The target is a BclA C-terminal domain-containing protein from Bacillus manliponensis.

Target sequence: MQGPTGDTGPQGPQGPQGIQGPQGDTGPQGSQGIQGPTGDTGPQGIPGGLLAALSATNNAKSEALSITAGSPVPFNTPGTSFGTSITQAGTTFNINAAGTYRVTAILSTALLSALGGIIAEVGGNPVGAPVTLISAGTQLVLDTVFTTEEATTLEIVVTGLALLLTNGTSASIIIERLN

Starting antibody Fv, numbered sequentially along each chain: VH: QVQLVQSGAEVKKPGSSVKVSCKASGGTFRRDAIGWVRQAPGQGLEWVGSVIPNYGATNYARKFQGRVTITADKSSNIAYMELTSLRFEDTAVYYCARQPGPIPGRSKPLFGSRIDVWGQGTTVTVSS VL: QSALTQPPSASGSPGQSVTISCTGTYNDIGKGFPVSWYQQHAGKVPKLMIFEDSERPSGVPDRFSGSKSGNTASLTVSGLQAEDEADYYCSSLDFSLKQYVFGGGTKLTVL

In silico complex, binder last:
């Protein structure tokens, strides 16, 4: 299905033509009144695509980072973002508007990570069940949707005993506002 | 402030099961784990396992995997440790313990290995 | 392979300093996992003395100090007092066993 893409949808359709002018009085039939002016252009259509997005990564400088249970996963390298509904303060992501959001977090664990897992925590409350490591040297992938009726926070939190993150790009996150 | 109160002493036969309760009061437990540590008579401390009640996340020491189940009821603030197929060497005092999450405002990334609050202990005696 | 090794006993006279070692492996202390220390008087529940290698909880006297280097953590008790006579346990995370572990304990005697 072809639809508009990107941040702004197409301009809305032009508004309807104005109504015809009033009829003249009785007598010899006068000329029909001139057509009224064209109505104003309608409002611009709703933009296609996401209302806001933010990405970030964690880039380890020299050694794997050990992260223990209850600790938020760091994302120390800002990526691309747009809109104002999603901002970042350290390990906390601020969700600044009511709406429906998708969050995807991917963690590259070091070999033989401790019994590690992660969960999304929104406003202090867990979203879904913890995502746990299946085998050594794999990735943890958290991908979930939440709705909030007010401003809140989002953090990705370690639920196992500890995680070891690789050097380089050890974690990535994308947060998208769907509506 | 935070207090952990455990169920009373138990005398059990080999092969049976025991379920010890631990009621937490006086605090929030958003990211804290409730751990279980045992101490046999005249012996040292041995970690059994833990649960993070808010997440339902459990971890068990290898020695106890398959025989221990640790659960928590968030609404009542009670954690449970059940140990099955009891043996004579399971005779010990079993402590529940709070393993706190990150200290607010701390920048250090390595938290969660400490125990700052201990229950009074529950003596489990396995005898025929 | 993951047990934290402590001397079974240590002793000192009042006013002296005693250091209790806690030796692990590359899979625990050597990976940089934090070390905690616990004091247990006979018949009592354990008490946290040191966490995160060297931090003291509120209410623990500063004559208790902790340090860590390589695979070894140390608890130093300076200015020994009679009430310091107790069992002392270290703890850390063992990456290979995927569990928290305690040392075997050290009985500190004040002579």
């Amino acid at each position: 299905m072809q639809g508009p893409t990107g941040d702004t949808g197409p301009q809305g359709p032009q508004g309807p033509q104005g109504i015809q002018g009033p009829q003249g009085d009785t007598g010899p039939q006068g000329s029909q009144g001139i057509q009224g002016p064209t109505g104003d252009t309608g409002p611009q259509g709703i933009p296609g695509g996401l209302l806001a997005a933010l990405s970030a990564t964690n880039n380890a400088k020299s050694e794997a980072l050990s992260i223990t249970a209850g600790s938020p996963v760091p994302f120390n390298t800002p990526g691309t973002s747009f809109g104002t509904s999603i901002t970042q303060a350290g390990t906390t992501f601020n969700i600044n508007a009511a709406g429906t959001y998708r969050v995807t977090a991917i963690l590259s664990t070091a070999l033989l990570s401790a019994l590690g897992g992660i969960i999304a925590e929104v406003g202090g409350n867990p979203v879904g069940a913890p995502v746990t490591l299946i085998s050594a040297g794999t990735q943890l992938v958290l991908d979930t949707v939440f709705t909030t009726e007010e401003a809140t926070t989002l953090e990705i939190v370690v639920t196992g005993l500890a995680l070891l993150l690789t050097n380089g790009t050890s974690a990535s996150i994308i947060i998208e506002r769907l509506n | 402030q935070v207090q952990l109160v455990q169920s009373g002493a138990e005398v059990k036969k080999p092969g049976s099961s025991v379920k010890v309760s631990c009621k937490a009061s006086g605090g929030t437990f958003r990211r804290d784990a409730i751990g279980w540590v045992r101490q046999a008579p005249g012996q040292g401390l041995e970690w059994v396992g833990s649960v993070i009640p808010n997440y339902g996340a459990t971890n068990y020491a290898r020695k106890f995997q398959g025989r221990v189940t640790i659960t928590a009821d968030k609404s009542s603030n009670i954690a449970y440790m059940e140990l099955t197929s009891l043996r004579f060497e399971d005779t010990a005092v079993y402590y529940c313990a709070r393993q706190p999450g990150p200290i607010p405002g701390r920048s250090k990334p390595l938290f969660g290995s400490r125990i700052d609050v201990w229950g009074q202990g529950t003596t489990v005696t396995v005898s025929s | 392979q993951s047990a934290l090794t402590q001397p079974p006993s240590a002793s000192g006279s009042p006013g002296q300093s005693v250091t209790i070692s806690c030796t692990g492996t590359y899979n625990d202390i050597g990976k940089g996992f934090p070390v905690s220390w616990y004091q247990q008087h006979a018949g009592k529940v354990p008490k946290l003395m040191i966490f995160e290698d060297s931090e003291r909880p509120s209410g623990v006297p500063d004559r208790f100090s902790g340090s860590k280097s390589g695979n070894t953590a140390s608890l130093t008790v300076s200015g020994l007092q009679a009430e310091d006579e107790a069992d002392y346990y270290c703890s850390s995370l063992d990456f290979s066993l995927k569990q928290y572990v305690f040392g075997g304990g050290t009985k500190l005697t004040v002579l």

All structures and outcomes described here were computed, and none was measured.

The first variant combined VH Y55A with VL Y100V. In CDR-H2, Y55 had rested against target I119, P126, V157 and T159 and hydrogen bonded to E121, while Y100 in CDR-L3 had contacted target L161. The pair was predicted to weaken binding greatly. No reliable pose emerged. Alanine has neither tyrosine's broad ring nor its hydroxyl, a plausible cause, though shortening Y100 may also have mattered.

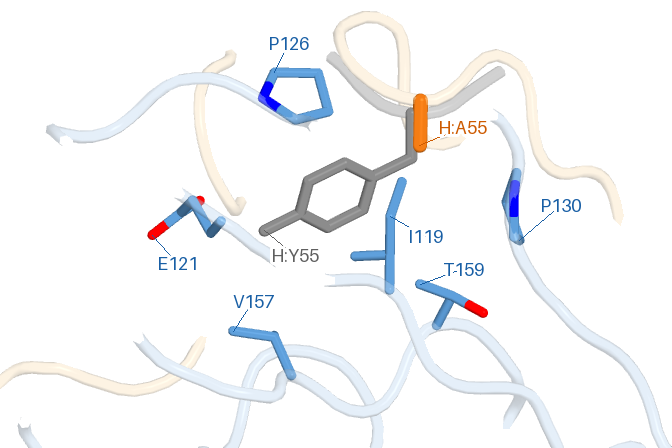
VH Y55A overlaid on the template pose near target I119, E121, P126 and T159, with the old side chain gray, the new one orange and target residues blue. The close-ups each come from a single predicted structure, whose polar contacts are dashed; a bond that most other predictions lack is treated as absent in the text.

VH R30T and VH N59Y were tried next. R30 in CDR-H1 had formed salt bridges with target E121 and E155 and touched G124, and N59 in CDR-H2 had lain against target L161. The result was a large predicted loss. The Fv could not be placed with confidence. Threonine cannot supply arginine's charge or reach, and tyrosine may have been too bulky beside L161.

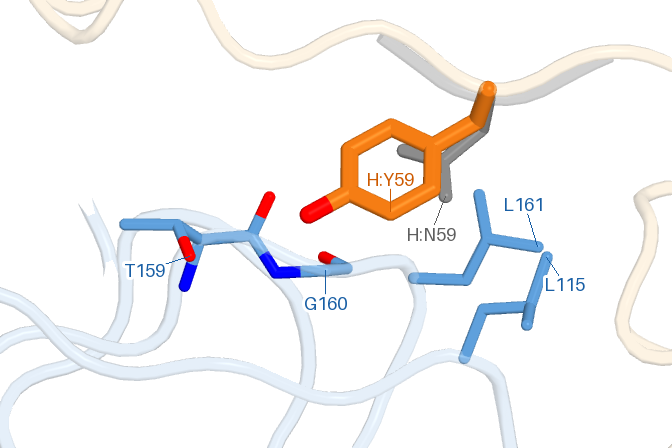
VH N59Y overlaid on the template pose, with target L115, T159, G160 and L161.

VL F33H and VL F95Y made two aromatic residues more polar. F33 in CDR-L1 had contacted target S66 and L164, and F95 in CDR-L3 had met target L111, L112, S113 and L164. This was computed to be unfavorable. H33 only grazed S66 and T68. Y95 hydrogen bonded to S66 and touched A114 and L164, but left the L111–S113 stretch, and the backbone hydrogen bond from VH F111 to target T68 disappeared. The new polar contact apparently did not repay the lost packing.

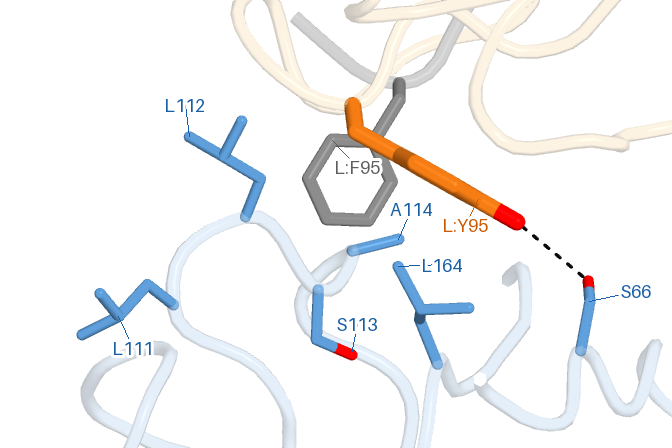
VL F95Y with target S66, L111, L112, A114 and L164.

In CDR-H3, VH P109D and VH L110G replaced residues that had leaned on target L65 and S66, respectively. The variant was predicted to destabilize the complex severely. D109 made only faint contact with L65 and S66, and G110 held none. VH R30 exchanged its salt bridges for hydrogen bonds to target N125 and the G124 backbone. Removing a rigid proline and a hydrophobic side chain together may have loosened the loop.

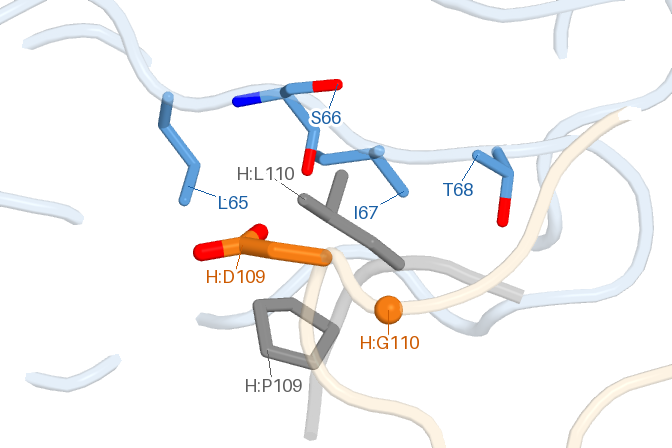
VH P109D and L110G beside target L65, S66, I67 and T68.

Another variant paired VH L110S with VL L93W. L110 had contacted target S66, and L93 in CDR-L3 had contacted target L161. These mutations were predicted to be highly damaging. The modelled pose was too uncertain to interpret. Serine offers little of leucine's nonpolar surface, and tryptophan may have crowded L161, but their effects could not be separated.

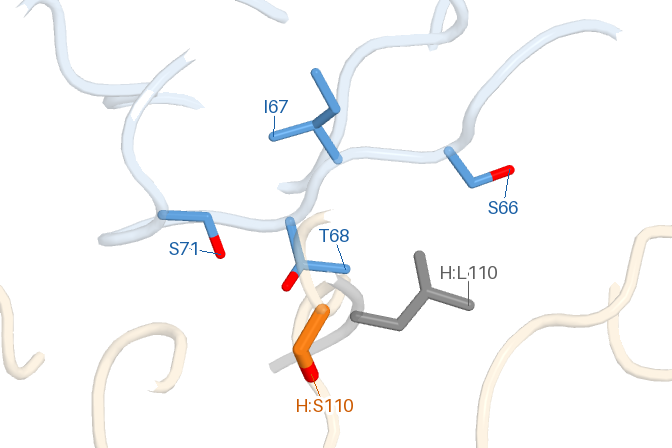
VH L110S overlaid on the template pose near target S66, I67, T68 and S71.

VH R30Q removed the charge that had paired with target E121 and E155, and VL L93F put a ring in place of the leucine touching target L161. Predicted binding weakened sharply. Again no dependable pose was found. The result was consistent with a need for positive charge at VH 30, limited room at VL 93, or both.

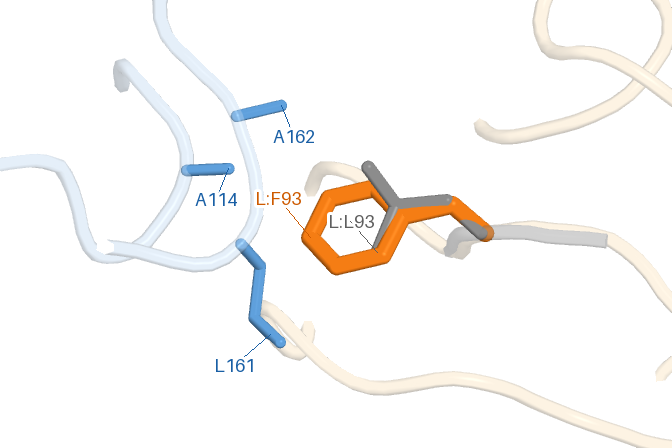
VL L93F overlaid on the template pose, with target A114, L161 and A162.

VH R31H was combined with VL K98M. R31 in CDR-H1 had formed salt bridges with target E121 and E155 and lain against G70 and V157, while K98 in CDR-L3 had touched target L115. A large predicted loss followed. The complex had no well-defined arrangement. Histidine is shorter than arginine and mostly neutral, so it probably served the glutamates poorly, although K98M could have contributed.

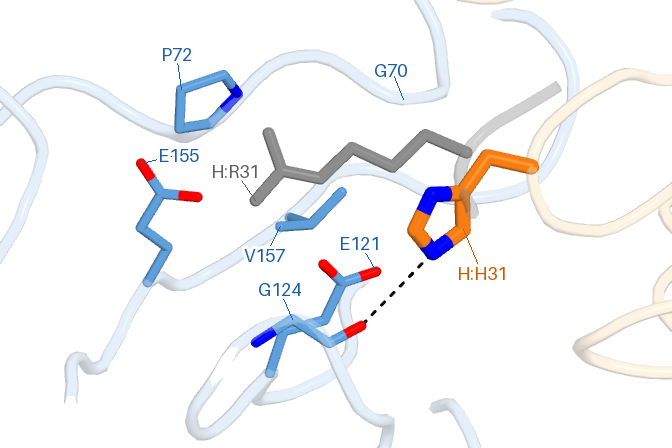
VH R31H with target G70, E121, E155 and V157.

VH F111W and VH G112F enlarged neighboring CDR-H3 residues. The backbone of F111 had hydrogen bonded to target T68, which G112 had only brushed. The combination was computed to be very unfavorable. It yielded no trustworthy pose. Where a loop approaches closely enough to bond through its backbone, there may be little space for added bulk.

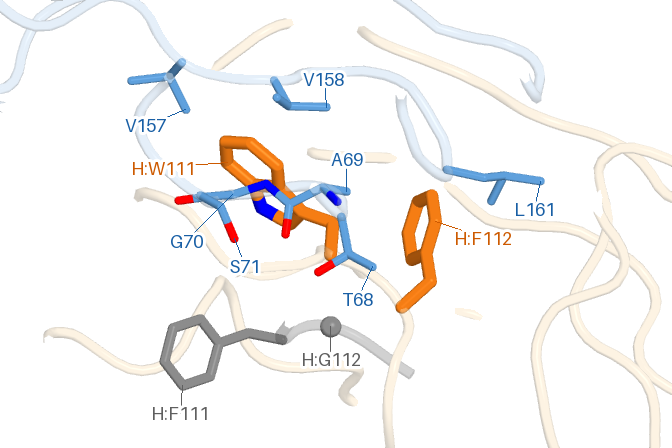
VH F111W and G112F overlaid on the template pose near target T68, A69, G70 and V158.

VH I52M and VH S107E came next. I52 in CDR-H2 had contacted target T159, whereas S107 in CDR-H3 had no lasting contact with the target. This variant was predicted to strengthen binding and became the template. M52 kept T159 and also reached target A69, while E107 remained out of contact. The longer, unbranched methionine probably filled the space between A69 and T159 better, though an indirect effect of E107 could not be excluded.

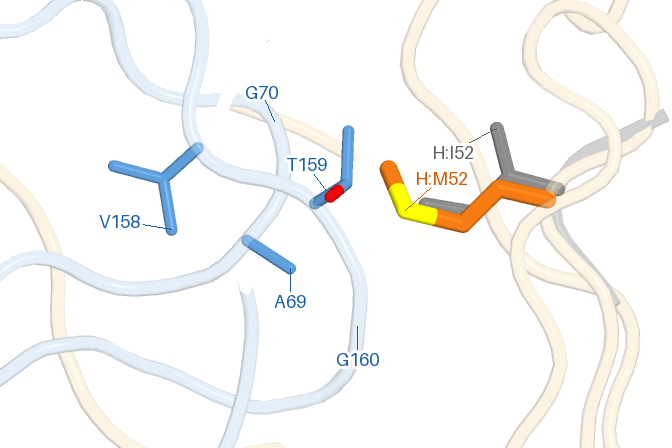
VH I52M with target A69, G70, T159 and G160.

On that template, VL F95I and VL Q99H altered CDR-L3. F95 had been touching target L111, S113 and L115, and Q99 had only skimmed target L161. The pair was predicted to be advantageous, and both mutations were carried forward into the new template. I95 lay against L111 and L115, H99 made firmer contact with L161, and VH M52 added target G160, although VH R30 lost its salt bridge to E155. A compact aliphatic side chain may suit the leucine patch, and the histidine ring may cover L161 better than glutamine did. Neither mutation was tested alone.

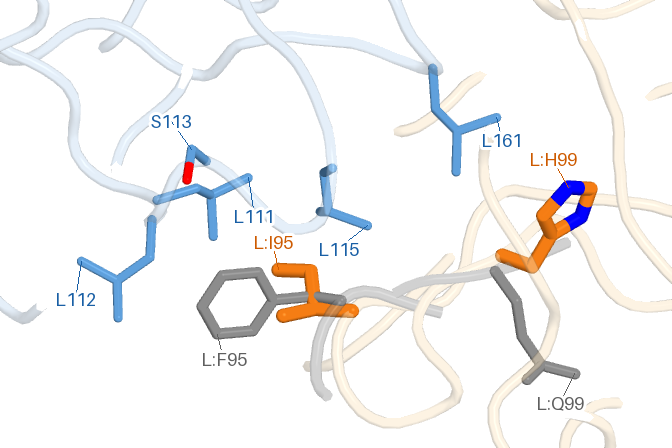
VL F95I and Q99H with target L111, S113, L115 and L161.

VH P102A was then paired with VL K98E. P102 in CDR-H3 had rested on target G70 and S71, and K98 now made only light contact with target A114, L115 and L161. The mutations were predicted to destabilize the complex greatly. The pose shifted, with A102 touching S71 and forming a backbone hydrogen bond to G70, and E98 contacting L115. VH N59 lost the template's hydrogen bond to the target A114 backbone, and VL I95 left L111. Proline may have held the loop in a useful shape, though the charge reversal was another possible cause.

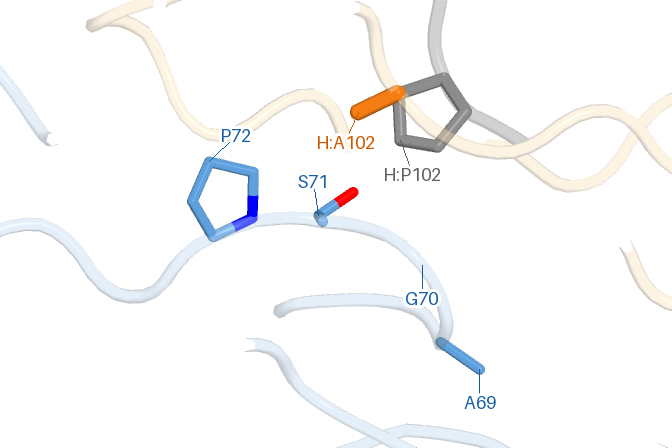
VH P102A beside target A69, G70, S71 and P72.

VH P102A, at the G70 and S71 contact, was also tried with VL Y100L, which replaced a ring touching target L161. This too gave a large predicted loss. A102 again bonded to the G70 backbone and now touched target P72, while L100 made no stable contact. VH N59 lost its hold on A114 and G160. As with valine earlier, an aliphatic residue may have been unable to stand in for tyrosine at VL 100, and the proline was again missing.

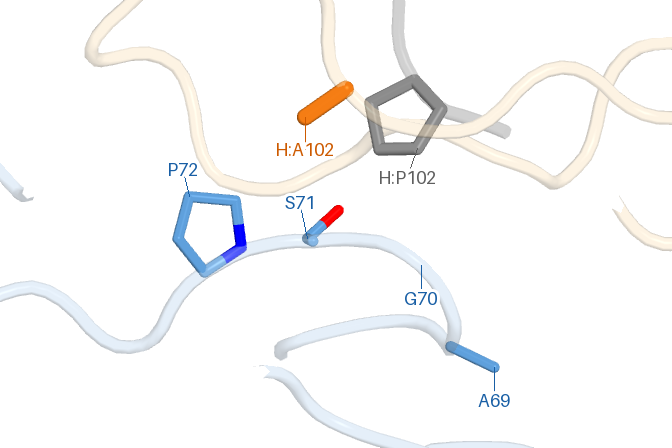
VH P102A with target G70, S71 and P72.

VL K31H and VL F33L changed CDR-L1, where K31 no longer had a consistent target contact and F33 only grazed target S66. The variant was predicted to weaken binding. H31 brushed target L164 and L33 brushed S66. Elsewhere, VH R30 regained E155, but VH N59 lost A114 and G160, and VL I95 lost L111. The faint contacts at the mutated sites did not explain the result.

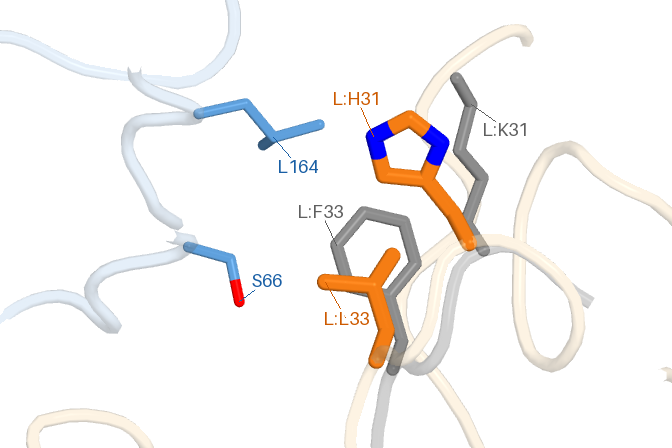
VL K31H and F33L near target S66 and L164.

VH A57V was combined with VL K98E. A57 in CDR-H2 had lightly touched target P130, T159 and G160, as K98 had A114, L115 and L161. Together they were computed to be unfavorable. V57 sat more firmly against P130 and T159, and E98 against L115, but VH M52 and N59 both lost G160, and the hydrogen bond to A114 disappeared. Closer packing at these sites may have displaced their neighbors.

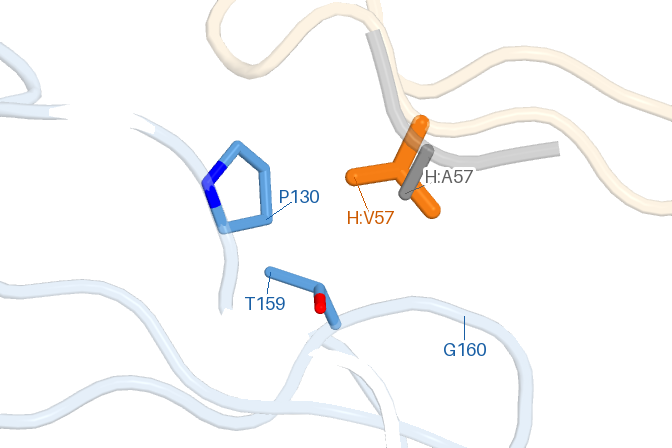
VH A57V with target P130, T159 and G160.

VH N59E and VH P102S were tried together. N59 had hydrogen bonded to the target A114 backbone and contacted G160 and L161, while P102 had met target G70 and S71. The change was predicted to be damaging. E59 kept G160 and L161 without the hydrogen bond, S102 held no contact, and VL H99 lost L161. Glutamate lacks asparagine's side-chain hydrogen bond donor, which may explain the missing bond, and serine lacks proline's rigid ring.

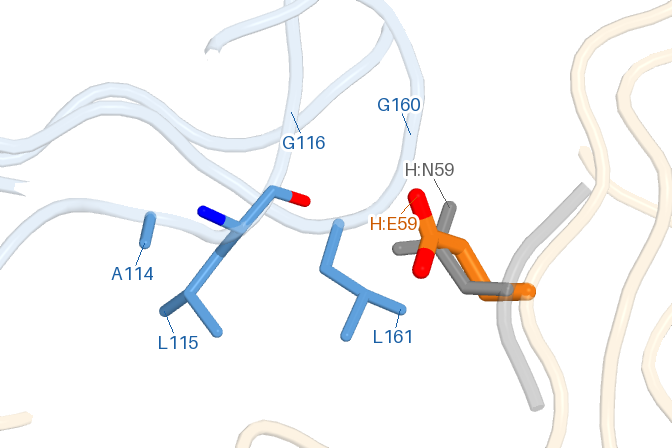
VH N59E with target A114, L115, G160 and L161.

VH L110F and VH G112V added bulk to CDR-H3. In the template, L110 lay along target S66, I67 and T68, and G112 just reached T68. Predicted binding was much weaker. F110 kept only S66, and V112 still touched T68 only faintly. VL I95 gained target S113, A114 and L164, but VH N59 lost A114 and G160. Leucine seemed to fit this strand better than smaller or aromatic residues, although replacing the glycine may also have strained the loop.

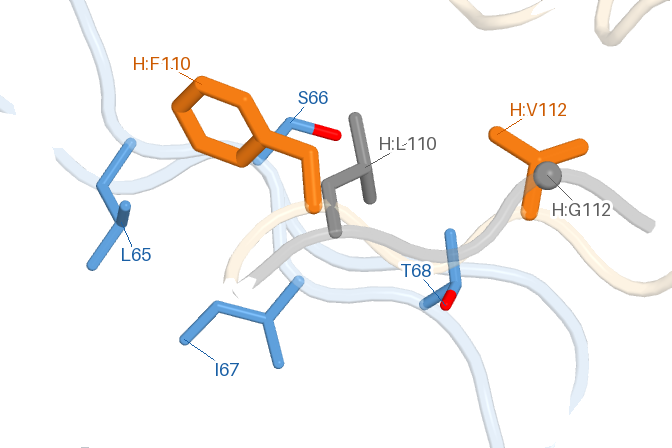
VH L110F and G112V beside target L65, S66, I67 and T68.

The best design carried VH I52M, VH S107E, VL F95I and VL Q99H. It had a confidently modelled interface and a large predicted gain over the starting Fv.

Final sequences: VH: QVQLVQSGAEVKKPGSSVKVSCKASGGTFRRDAIGWVRQAPGQGLEWVGSVMPNYGATNYARKFQGRVTITADKSSNIAYMELTSLRFEDTAVYYCARQPGPIPGREKPLFGSRIDVWGQGTTVTVSS VL: QSALTQPPSASGSPGQSVTISCTGTYNDIGKGFPVSWYQQHAGKVPKLMIFEDSERPSGVPDRFSGSKSGNTASLTVSGLQAEDEADYYCSSLDISLKHYVFGGGTKLTVL

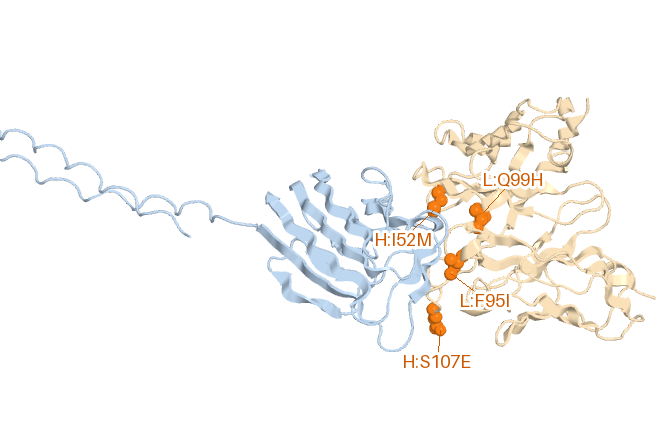
The whole final complex, with the target pale blue, the Fv pale orange and side chains that differ from the start shown as orange spheres.

Because mutations always came in pairs, preferences at single positions were inferred. The predictions favored arginines at VH 30 and 31 facing the acidic target patch of E121 and E155, and tyrosine at VH 55 to cover I119, P126 and T159 while bonding to E121. They favored methionine at VH 52 against target A69, T159 and G160, and asparagine at VH 59, whose hydrogen bond to the A114 backbone was absent from every variant made from the final design. Along target S66–S71, they favored VH P102, L110 and F111, with glycine kept at VH 112. On the light chain, they favored isoleucine at VL 95 for target L111 and L115, and VL L93, H99 and Y100 around target L161. The computed results argued against neutralizing the arginines, shrinking the tyrosines, replacing the CDR-H3 prolines, making VL 98 acidic, or adding bulk at VL 93 and VH 110–112.